# Fitting a Minibinder to a Crp/Fnr Family Regulator

A site that mixes exposed hydrophobic side chains with charged and polar ones poses a problem: a binder must cover the former without leaving the latter stripped of water and short of partners. Here such a site spanned strands, helices and loops of a Crp/Fnr family transcriptional regulator from a Chloroflexota bacterium, and the binder was a helical protein of 63 residues.

Target sequence: MVSQELLRRHTFFASFDEPQRKLLAQITDEIHCAAGRTFFEEGESADALYLLLSGSVDLYFNVLTEQHGEFLIGEVNPGEPFAISALIPPYILQHTARAGKPCHVLKLDARALRALSDKDATLGYILMRHITQAAMERLHFTRIQLAAAQVRTPEPEMAFA

Starting binder: SDDDDDDDDDLTEEERERNRQIWLKRKQEIVKVVEKVLEENGGDYLDPRVRRLIVNIISLYFL

Predicted complex (target, then binder):
């Protein structure tokens, strides 16, 4: 449980009204941790949504055997949620998250979030809007990276006229 | 025991298992694509160019 004032300072929570923030505060825990802390691993059930307040979190995906290690596929910056699979079927974590620096993180219980959304459709809408924005931002950066990787390979020009 | 009361749980054990199988199938699809890319590039997992190709592929499944 955290203070409502802490939540009110972050854009993620500013979109909710005061009664909604009060309920969200009741299901939220604070975590302060050192670099190297593993928050969760890919393939686990997504039991919590996380919000990074300060520090950095590295995201990994393991597509090969253990001896080939993890691929660093992204980075979570302050103000961004992570583990958004907590609210998106099939509710399975898509990557491993590890602190790249000392972190201050909010952890919101996923079961409680879904229950609150079922009881208050406006809360559920605002929450899913934030989650959708986070997903679209990650898709946007992926598309930029893909486009940048293709810059050295000329595409056929539309020279036909 | 008492912590397993379903009053607060929106997923059954059968639904959780189905969700794990969906995730596993998706992961296996990604792994097959990565393995093919690795083969086509000489199997050099440590080559930075190959690693970037692999990261780009993985990132397409990352939402």
């Amino acid at each position: 449980m955290v203070s409502q004032e802490l939540l009110r300072r972050h854009t993620f929570f500013a979109s909710f009204d005061e009664p909604q923030r009060k309920l969200l505060a009741q299901i939220t825990d604070e975590i302060h941790c050192a670099a190297g802390r593993t928050f969760f691993e890919e393939g686990e059930s997504a039991d919590a949504l996380y919000l990074l307040l300060s520090g950095s979190v590295d995201l990994y995906f393991n597509v090969l055997t253990e001896q080939h290690g993890e691929f660093l596929i992204g980075e979570v910056n302050p103000g961004e949620p992570f583990a958004i699979s907590a609210l998106i079927p099939p509710y399975i974590l898509q990557h491993t998250a590890r602190a790249g620096k000392p972190c201050h993180v909010l952890k919101l219980d996923a079961r409680a979030l879904r229950a609150l959304s079922d009881k208050d459709a406006t809360l559920g809408y605002i929450l899913m809007r934030h989650i959708t924005q986070a997903a679209m931002e990650r898709l946007h950066f992926t598309r930029i990276q893909l486009a940048a990787a293709q810059v050295r390979t000329p595409e056929p020009e539309m020279a036909f006229a | 025991s008492d912590d397993d009361d379903d009053d607060d749980d929106d997923l059954t054990e059968e639904e959780r298992e189905r969700n794990r199988q969906i995730w596993l199938k998706r992961k296996q699809e990604i792994v097959k694509v990565v393995e093919k890319v690795l083969e086509e590039n000489g199997g050099d997992y440590l080559d930075p160019r190959v690693r970037r190709l692999i990261v780009n592929i993985i990132s397409l499944y990352f939402l």

Every structure was predicted, and every binding outcome was inferred from prediction rather than measured. Each candidate carried substitutions in the current lead, initially the starting binder.

## 1. Positions 36, 45 and 56

This candidate changed lysine 36 to arginine, tyrosine 45 to phenylalanine and asparagine 56 to leucine. Lys36 had no steady partner, Tyr45 lay against target His68, and Asn56 grazed target Gln145 and Ala149. Honestly, the prediction looked like a wash, and the lead stood. Phe45 added target Phe71 and Leu56 met target Gln145, but binder Asp9 lost its salt bridge, perhaps offsetting the gains.

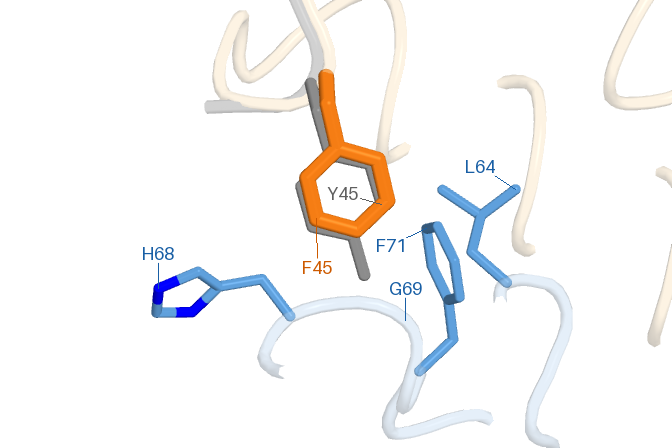
Tyrosine 45 to phenylalanine near target His68 and Phe71, with the old side chain gray, the new orange and the target blue. Dashes in these pictures mark polar contacts in a single prediction; the text follows the consensus of the predictions, so the two can differ.

## 2. Position 9

Changing aspartate 9 to threonine replaced a loop residue paired with target Arg111. For this variant, expected binding was on par with the current lead's, so it was set aside. Thr9 only brushed Arg111, suggesting that the salt bridge contributed little.

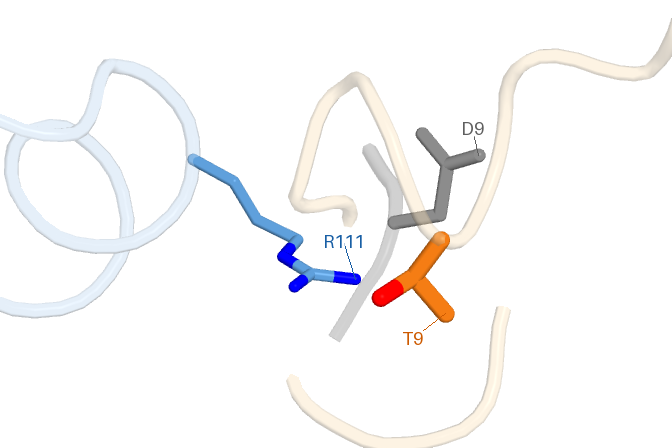
Aspartate 9 to threonine beside target Arg111.

## 3. Positions 10, 27 and 62

The substitutions were aspartate 10 to asparagine, lysine 27 to alanine and phenylalanine 62 to leucine. Asp10 paired with target Arg114, and Phe62 skimmed target His95 and Arg138. Lys27, in helix 2, paired with target Glu42, touched Phe61 and hydrogen-bonded to the Asn62 backbone. Predicted binding trailed the current lead's. The variant could not be placed reliably; losing the well-connected Lys27 was a plausible but unisolated cause.

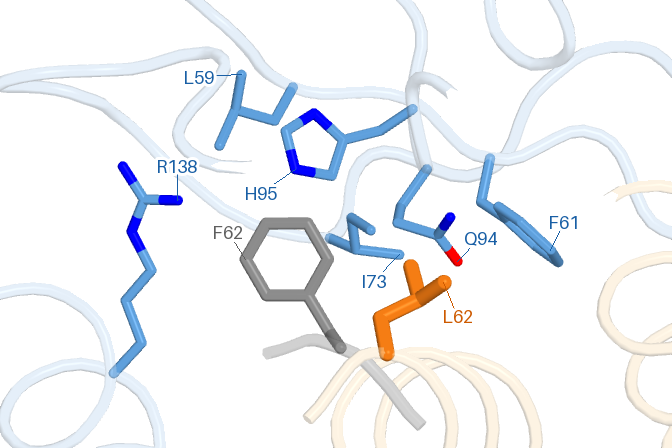
Phenylalanine 62 to leucine, overlaid on the earlier pose, near target Phe61, His95 and Arg138.

## 4. Positions 56, 59 and 63

This candidate changed asparagine 56 to leucine, serine 59 to arginine and leucine 63 to valine. In helix 3, Asn56 grazed target Gln145 and Ala149, and Ser59 met target Thr142; terminal Leu63 touched target Ala135 and Leu139. The mutant looked like a predicted improvement and became the current lead.

Leu56 rested against target Gln145 and Leu146, while binder Val63 kept target Ala135. Arg59 hydrogen-bonded to target Thr142, Gln145 and the Ile73 backbone. Target Arg111 lost both its pairing with binder Asp9 and its repulsive proximity to binder Arg16. Arginine's reach from strand to helix probably helped, although no substitution could be credited alone.

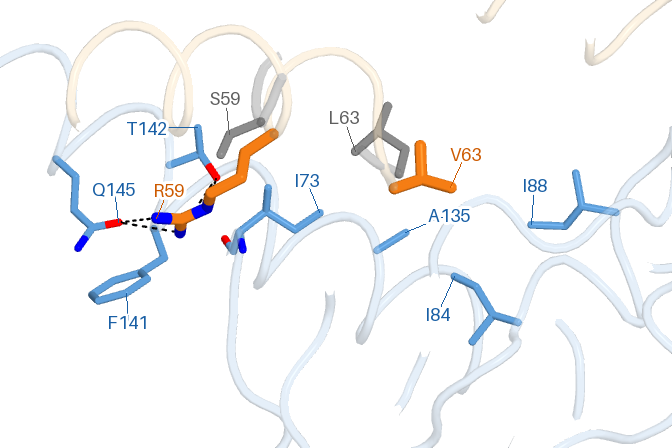
Leucine 63 to valine and serine 59 to arginine near target Ile73, Ala135, Thr142 and Gln145.

## 5. Position 26

Changing arginine 26 to glutamine altered a helix 2 residue that scarcely reached target Pro90. Binding was expected to match the current lead's, and the lead stood. Gln26 had no steady partner, consistent with a peripheral position, although some contacts formed elsewhere.

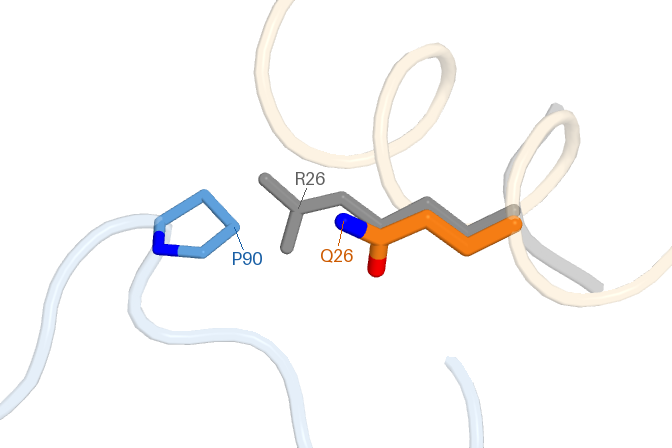
Arginine 26 to glutamine near target Pro90.

## 6. Positions 10, 51 and 62

Next came aspartate 10 to tyrosine, arginine 51 to isoleucine and phenylalanine 62 to tyrosine. Asp10 brushed target Arg111, Arg51 leaned on target Phe71, and Phe62 contacted target Phe61, Gln94 and His95. Modelled binding fell behind the current lead's. Tyr10 lay against target Arg111 and Arg114, and Tyr62 kept the old ring's partners. Ile51 lost Phe71 and binder Asn19 lost target Ile92, either of which may have hurt.

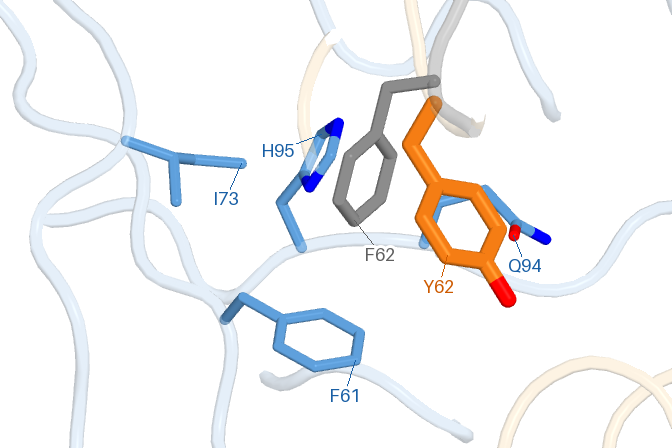
Phenylalanine 62 to tyrosine near target Phe61, Gln94 and His95.

## 7. Position 62

Changing phenylalanine 62 to threonine removed the terminal loop's ring from target Phe61, Gln94 and His95. Honestly, the mutant looked like a large improvement in predicted binding, and it became the current lead.

Thr62 still touched Phe61 and His95, and now hydrogen-bonded to the histidine. Elsewhere, binder Val63 reached target Ile84 and binder Asp10 paired with target Arg114, while binder Trp23 left target Glu42 and Gly43. This partly polar spot apparently suited a compact side chain offering both a hydroxyl and a methyl group.

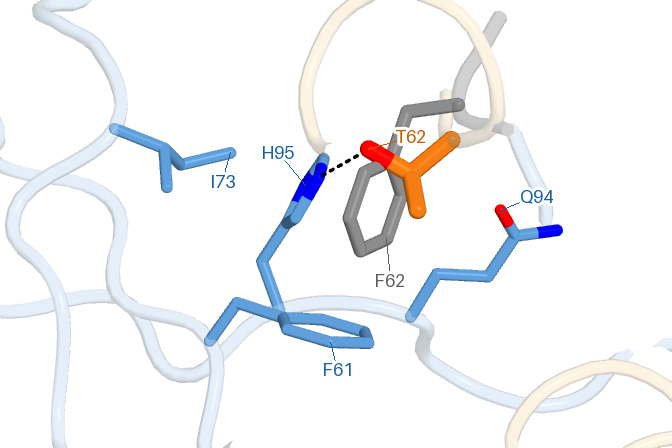
Phenylalanine 62 to threonine near target Phe61, Gln94 and His95.

## 8. Positions 9, 45 and 52

The substitutions were aspartate 9 to alanine, tyrosine 45 to isoleucine and arginine 52 to leucine. Asp9 again paired with target Arg111, Tyr45 now lacked a steady partner, and Arg52 grazed target Gln145. Expected binding was level with the current lead's, so none was kept. Ile45 reached target Phe71, while Ala9 and Leu52 made no lasting contact. Small gains and losses may have cancelled.

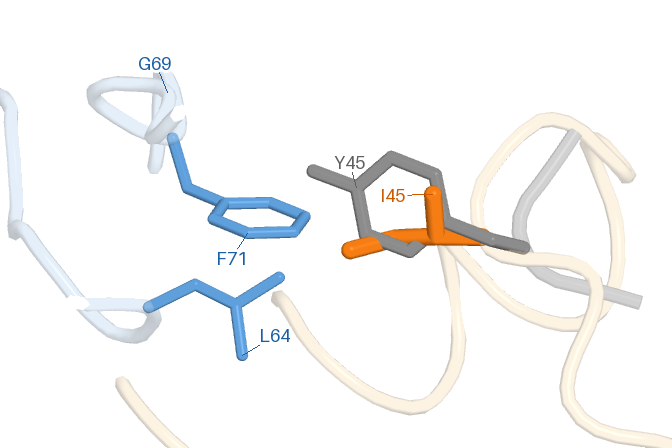
Tyrosine 45 to isoleucine near target Leu64 and Phe71.

## 9. Positions 16, 20 and 60

This candidate changed arginine 16 to histidine, arginine 20 to tyrosine and leucine 60 to arginine. Arg16 bonded to target Ser45 and Asp47, Arg20 touched target Ile92, and Leu60 met target Thr142. Computed binding trailed the current lead's. His16 kept the Ser45 hydrogen bond but lost the Asp47 salt bridge, and Tyr20 and Arg60 made only glancing contacts. Lost charge pairing and looser packing were both plausible causes.

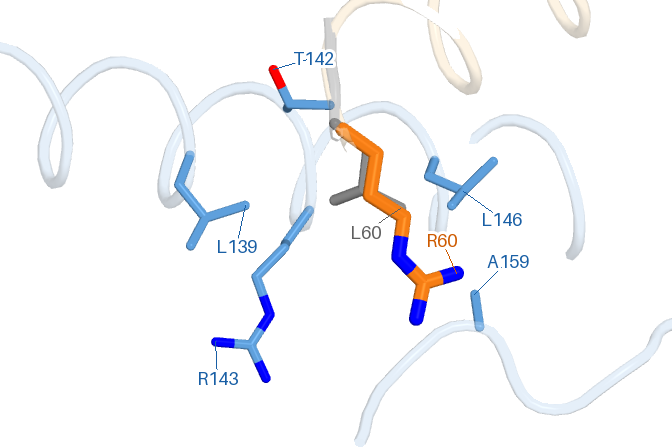
Leucine 60 to arginine near target Leu139, Thr142 and Leu146.

## 10. Position 34

Changing valine 34 to proline replaced a helix 2 residue in faint contact with target Val63. In prediction, the mutant looked like a step backward. Pro34 had no steady partner, and binder Ile30 lost target Phe61. Lacking a backbone amide hydrogen, proline probably distorted the preceding helical turn.

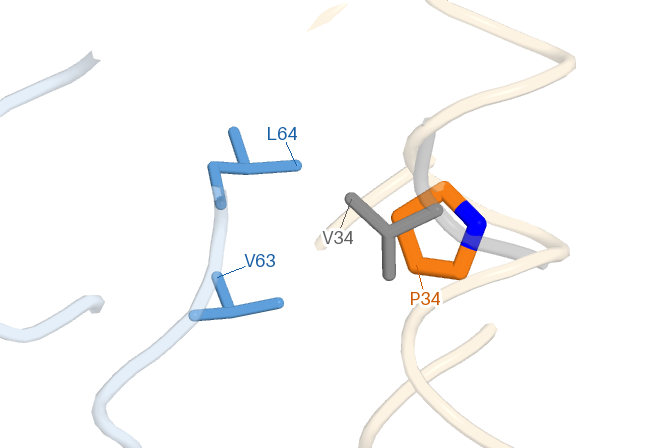
Valine 34 to proline near target Val63 and Leu64.

## 11. Positions 10, 55 and 59

The substitutions were aspartate 10 to asparagine, valine 55 to leucine and arginine 59 to lysine. Asp10 paired with target Arg114, Val55 and Arg59 touched target Ile73, and Arg59 hydrogen-bonded to target Thr142 and Gln145. For this variant, expected binding was weaker than the current lead's. Leu55 and Lys59 kept Ile73, but Asn10 traded the salt bridge for contact with target Arg111, and the Thr142 hydrogen bond disappeared. Lysine may have been a poor stand-in for arginine's branched donor group.

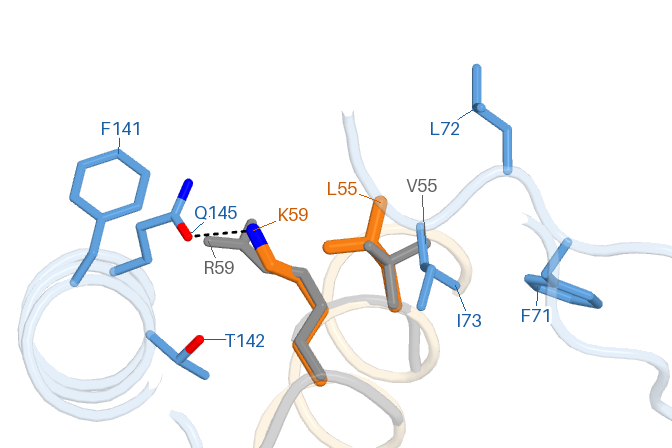
Arginine 59 to lysine and valine 55 to leucine near target Ile73, Thr142 and Gln145.

## 12. Positions 51, 53 and 56

Within helix 3, this candidate changed arginine 51 to serine, leucine 53 to proline and leucine 56 to phenylalanine. Arg51 leaned on target Phe71, Leu53 skimmed target Leu146, and Leu56 contacted target Gln145 and Leu146. Predicted binding fell short of the current lead's. Phe56 preserved its contacts, but Ser51 hardly reached Phe71 and Pro53 had no steady partner. Helix disruption and lost packing probably contributed.

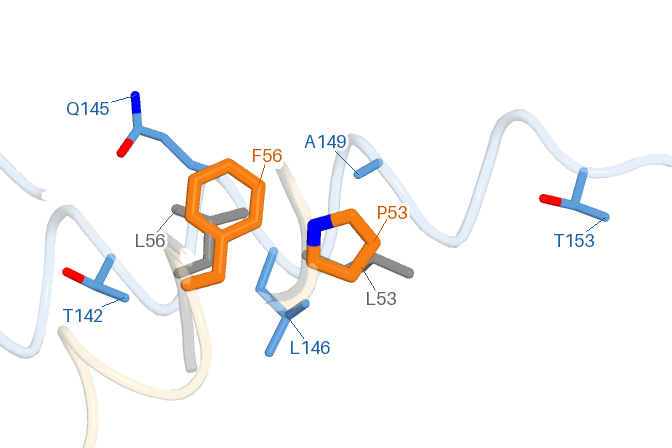
Leucine 56 to phenylalanine and leucine 53 to proline near target Gln145 and Leu146.

## 13. Position 6

Changing aspartate 6 to leucine altered a helix 1 residue without a steady target partner. The prediction looked like a wash, and the lead stood. Leu6 merely grazed target Arg111, presumably burying too little surface to matter.

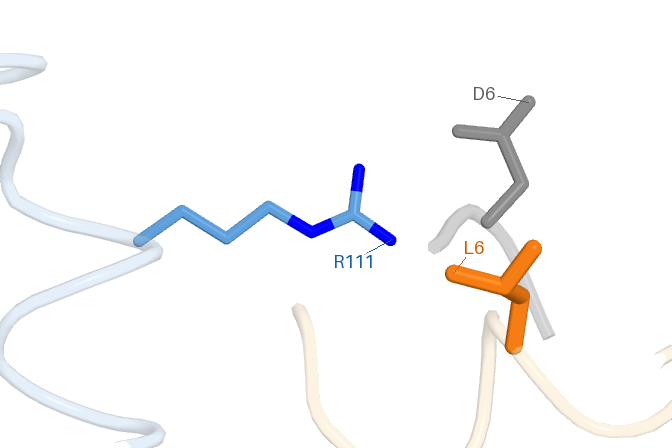
Aspartate 6 to leucine near target Arg111, with the old binder overlaid on the new pose.

## 14. Positions 27, 37 and 56

The substitutions were lysine 27 to histidine, valine 37 to proline and leucine 56 to alanine. Lys27 engaged target Glu42, Phe61 and Asn62, Val37 had no steady partner, and Leu56 contacted target Gln145 and Leu146. Binding was expected to be far weaker than the current lead's. No trustworthy pose emerged, so contacts could not explain the result. A lost salt bridge, a kinked helix 2 and reduced packing were all possible.

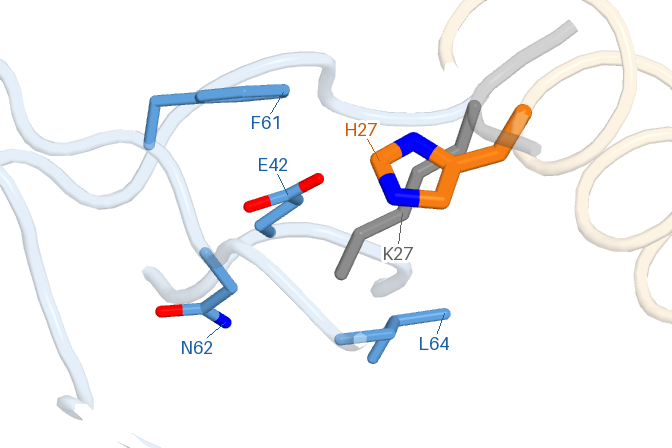
Lysine 27 to histidine near target Glu42, Phe61 and Asn62.

## 15. Positions 20, 62 and 63

This candidate changed arginine 20 to tyrosine, threonine 62 to serine and valine 63 to isoleucine. Arg20 touched target Ile92, Thr62 engaged target Phe61 and His95, and binder Val63 met target Ile84 while its backbone bonded to Gln94. Modelled binding trailed the current lead's. Tyr20 kept Ile92, Ser62 kept the His95 bond but lost Phe61, and Ile63 kept Ile84 but lost Gln94. Binder Trp23 also left target Phe61. Threonine's methyl group may have mattered, though it was not tested alone.

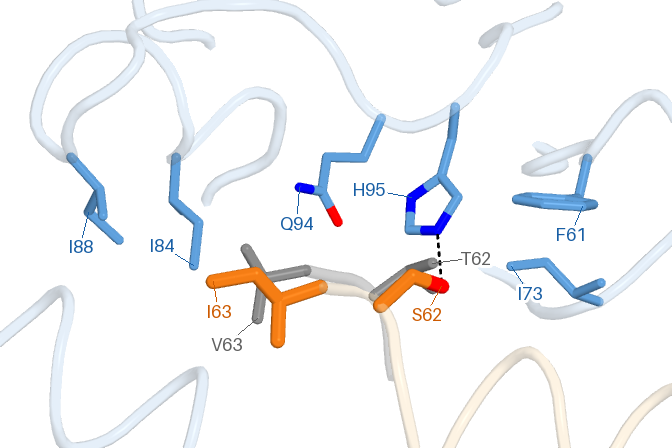
Valine 63 to isoleucine and threonine 62 to serine near target Phe61, Ile84, Gln94 and His95.

## 16. Position 11

Changing leucine 11 to phenylalanine enlarged a loop residue resting on target Tyr91. Honestly, the prediction looked like a wash, and the substitution was dropped. Phe11 kept Tyr91 and added target Arg114, a contact perhaps too exposed to help.

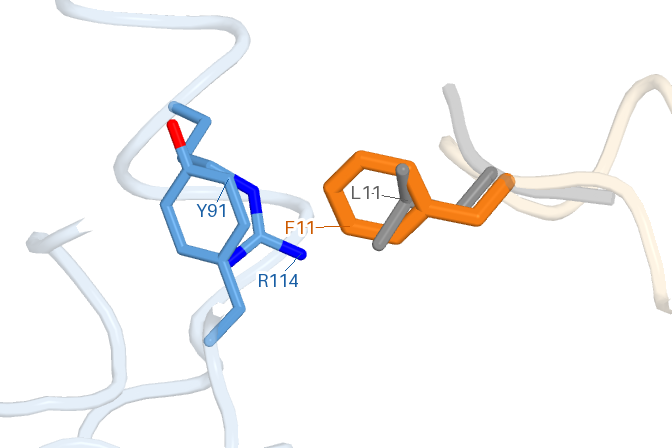
Leucine 11 to phenylalanine near target Tyr91 and Arg114.

## What the predictions favored

Candidate 7 was the best overall, with predicted binding far better than the start's. It carried asparagine 56 to leucine, serine 59 to arginine, phenylalanine 62 to threonine and leucine 63 to valine.

Final binder: SDDDDDDDDDLTEEERERNRQIWLKRKQEIVKVVEKVLEENGGDYLDPRVRRLIVLIIRLYTV

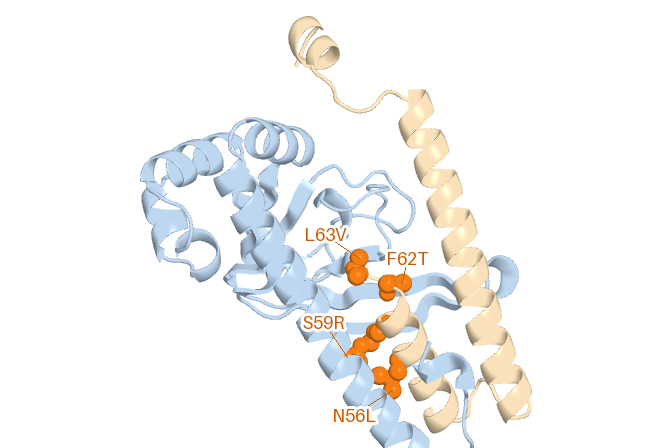
The final complex, with the target pale blue, the binder pale orange and the substituted side chains as orange spheres.

The predictions favored a hydrophobic center, with binder Trp23, Ile30, Val31, Ile54, Val55 and Ile58 covering the target's strand residues Phe61, Val63, Phe71 and Ile73, although most of these binder positions were never varied. Around it they favored long, basic binder side chains: Arg16 at target Asp47, Lys27 at target Glu42, Arg51 on target Phe71, and Arg59 at target Thr142 and Gln145. Aliphatic binder Leu56 and Val63 extended the packing to target Leu146 and Ile84. These surrounding preferences rested on combined substitutions; the clearest isolated preference was for compact, hydrogen-bonding threonine over phenylalanine at binder position 62.

Single substitutions at binder positions 6, 9, 11 and 26 made little predicted difference. The predictions argued against proline in helices 2 and 3, an aromatic ring at position 62, and combinations that removed those basic side chains.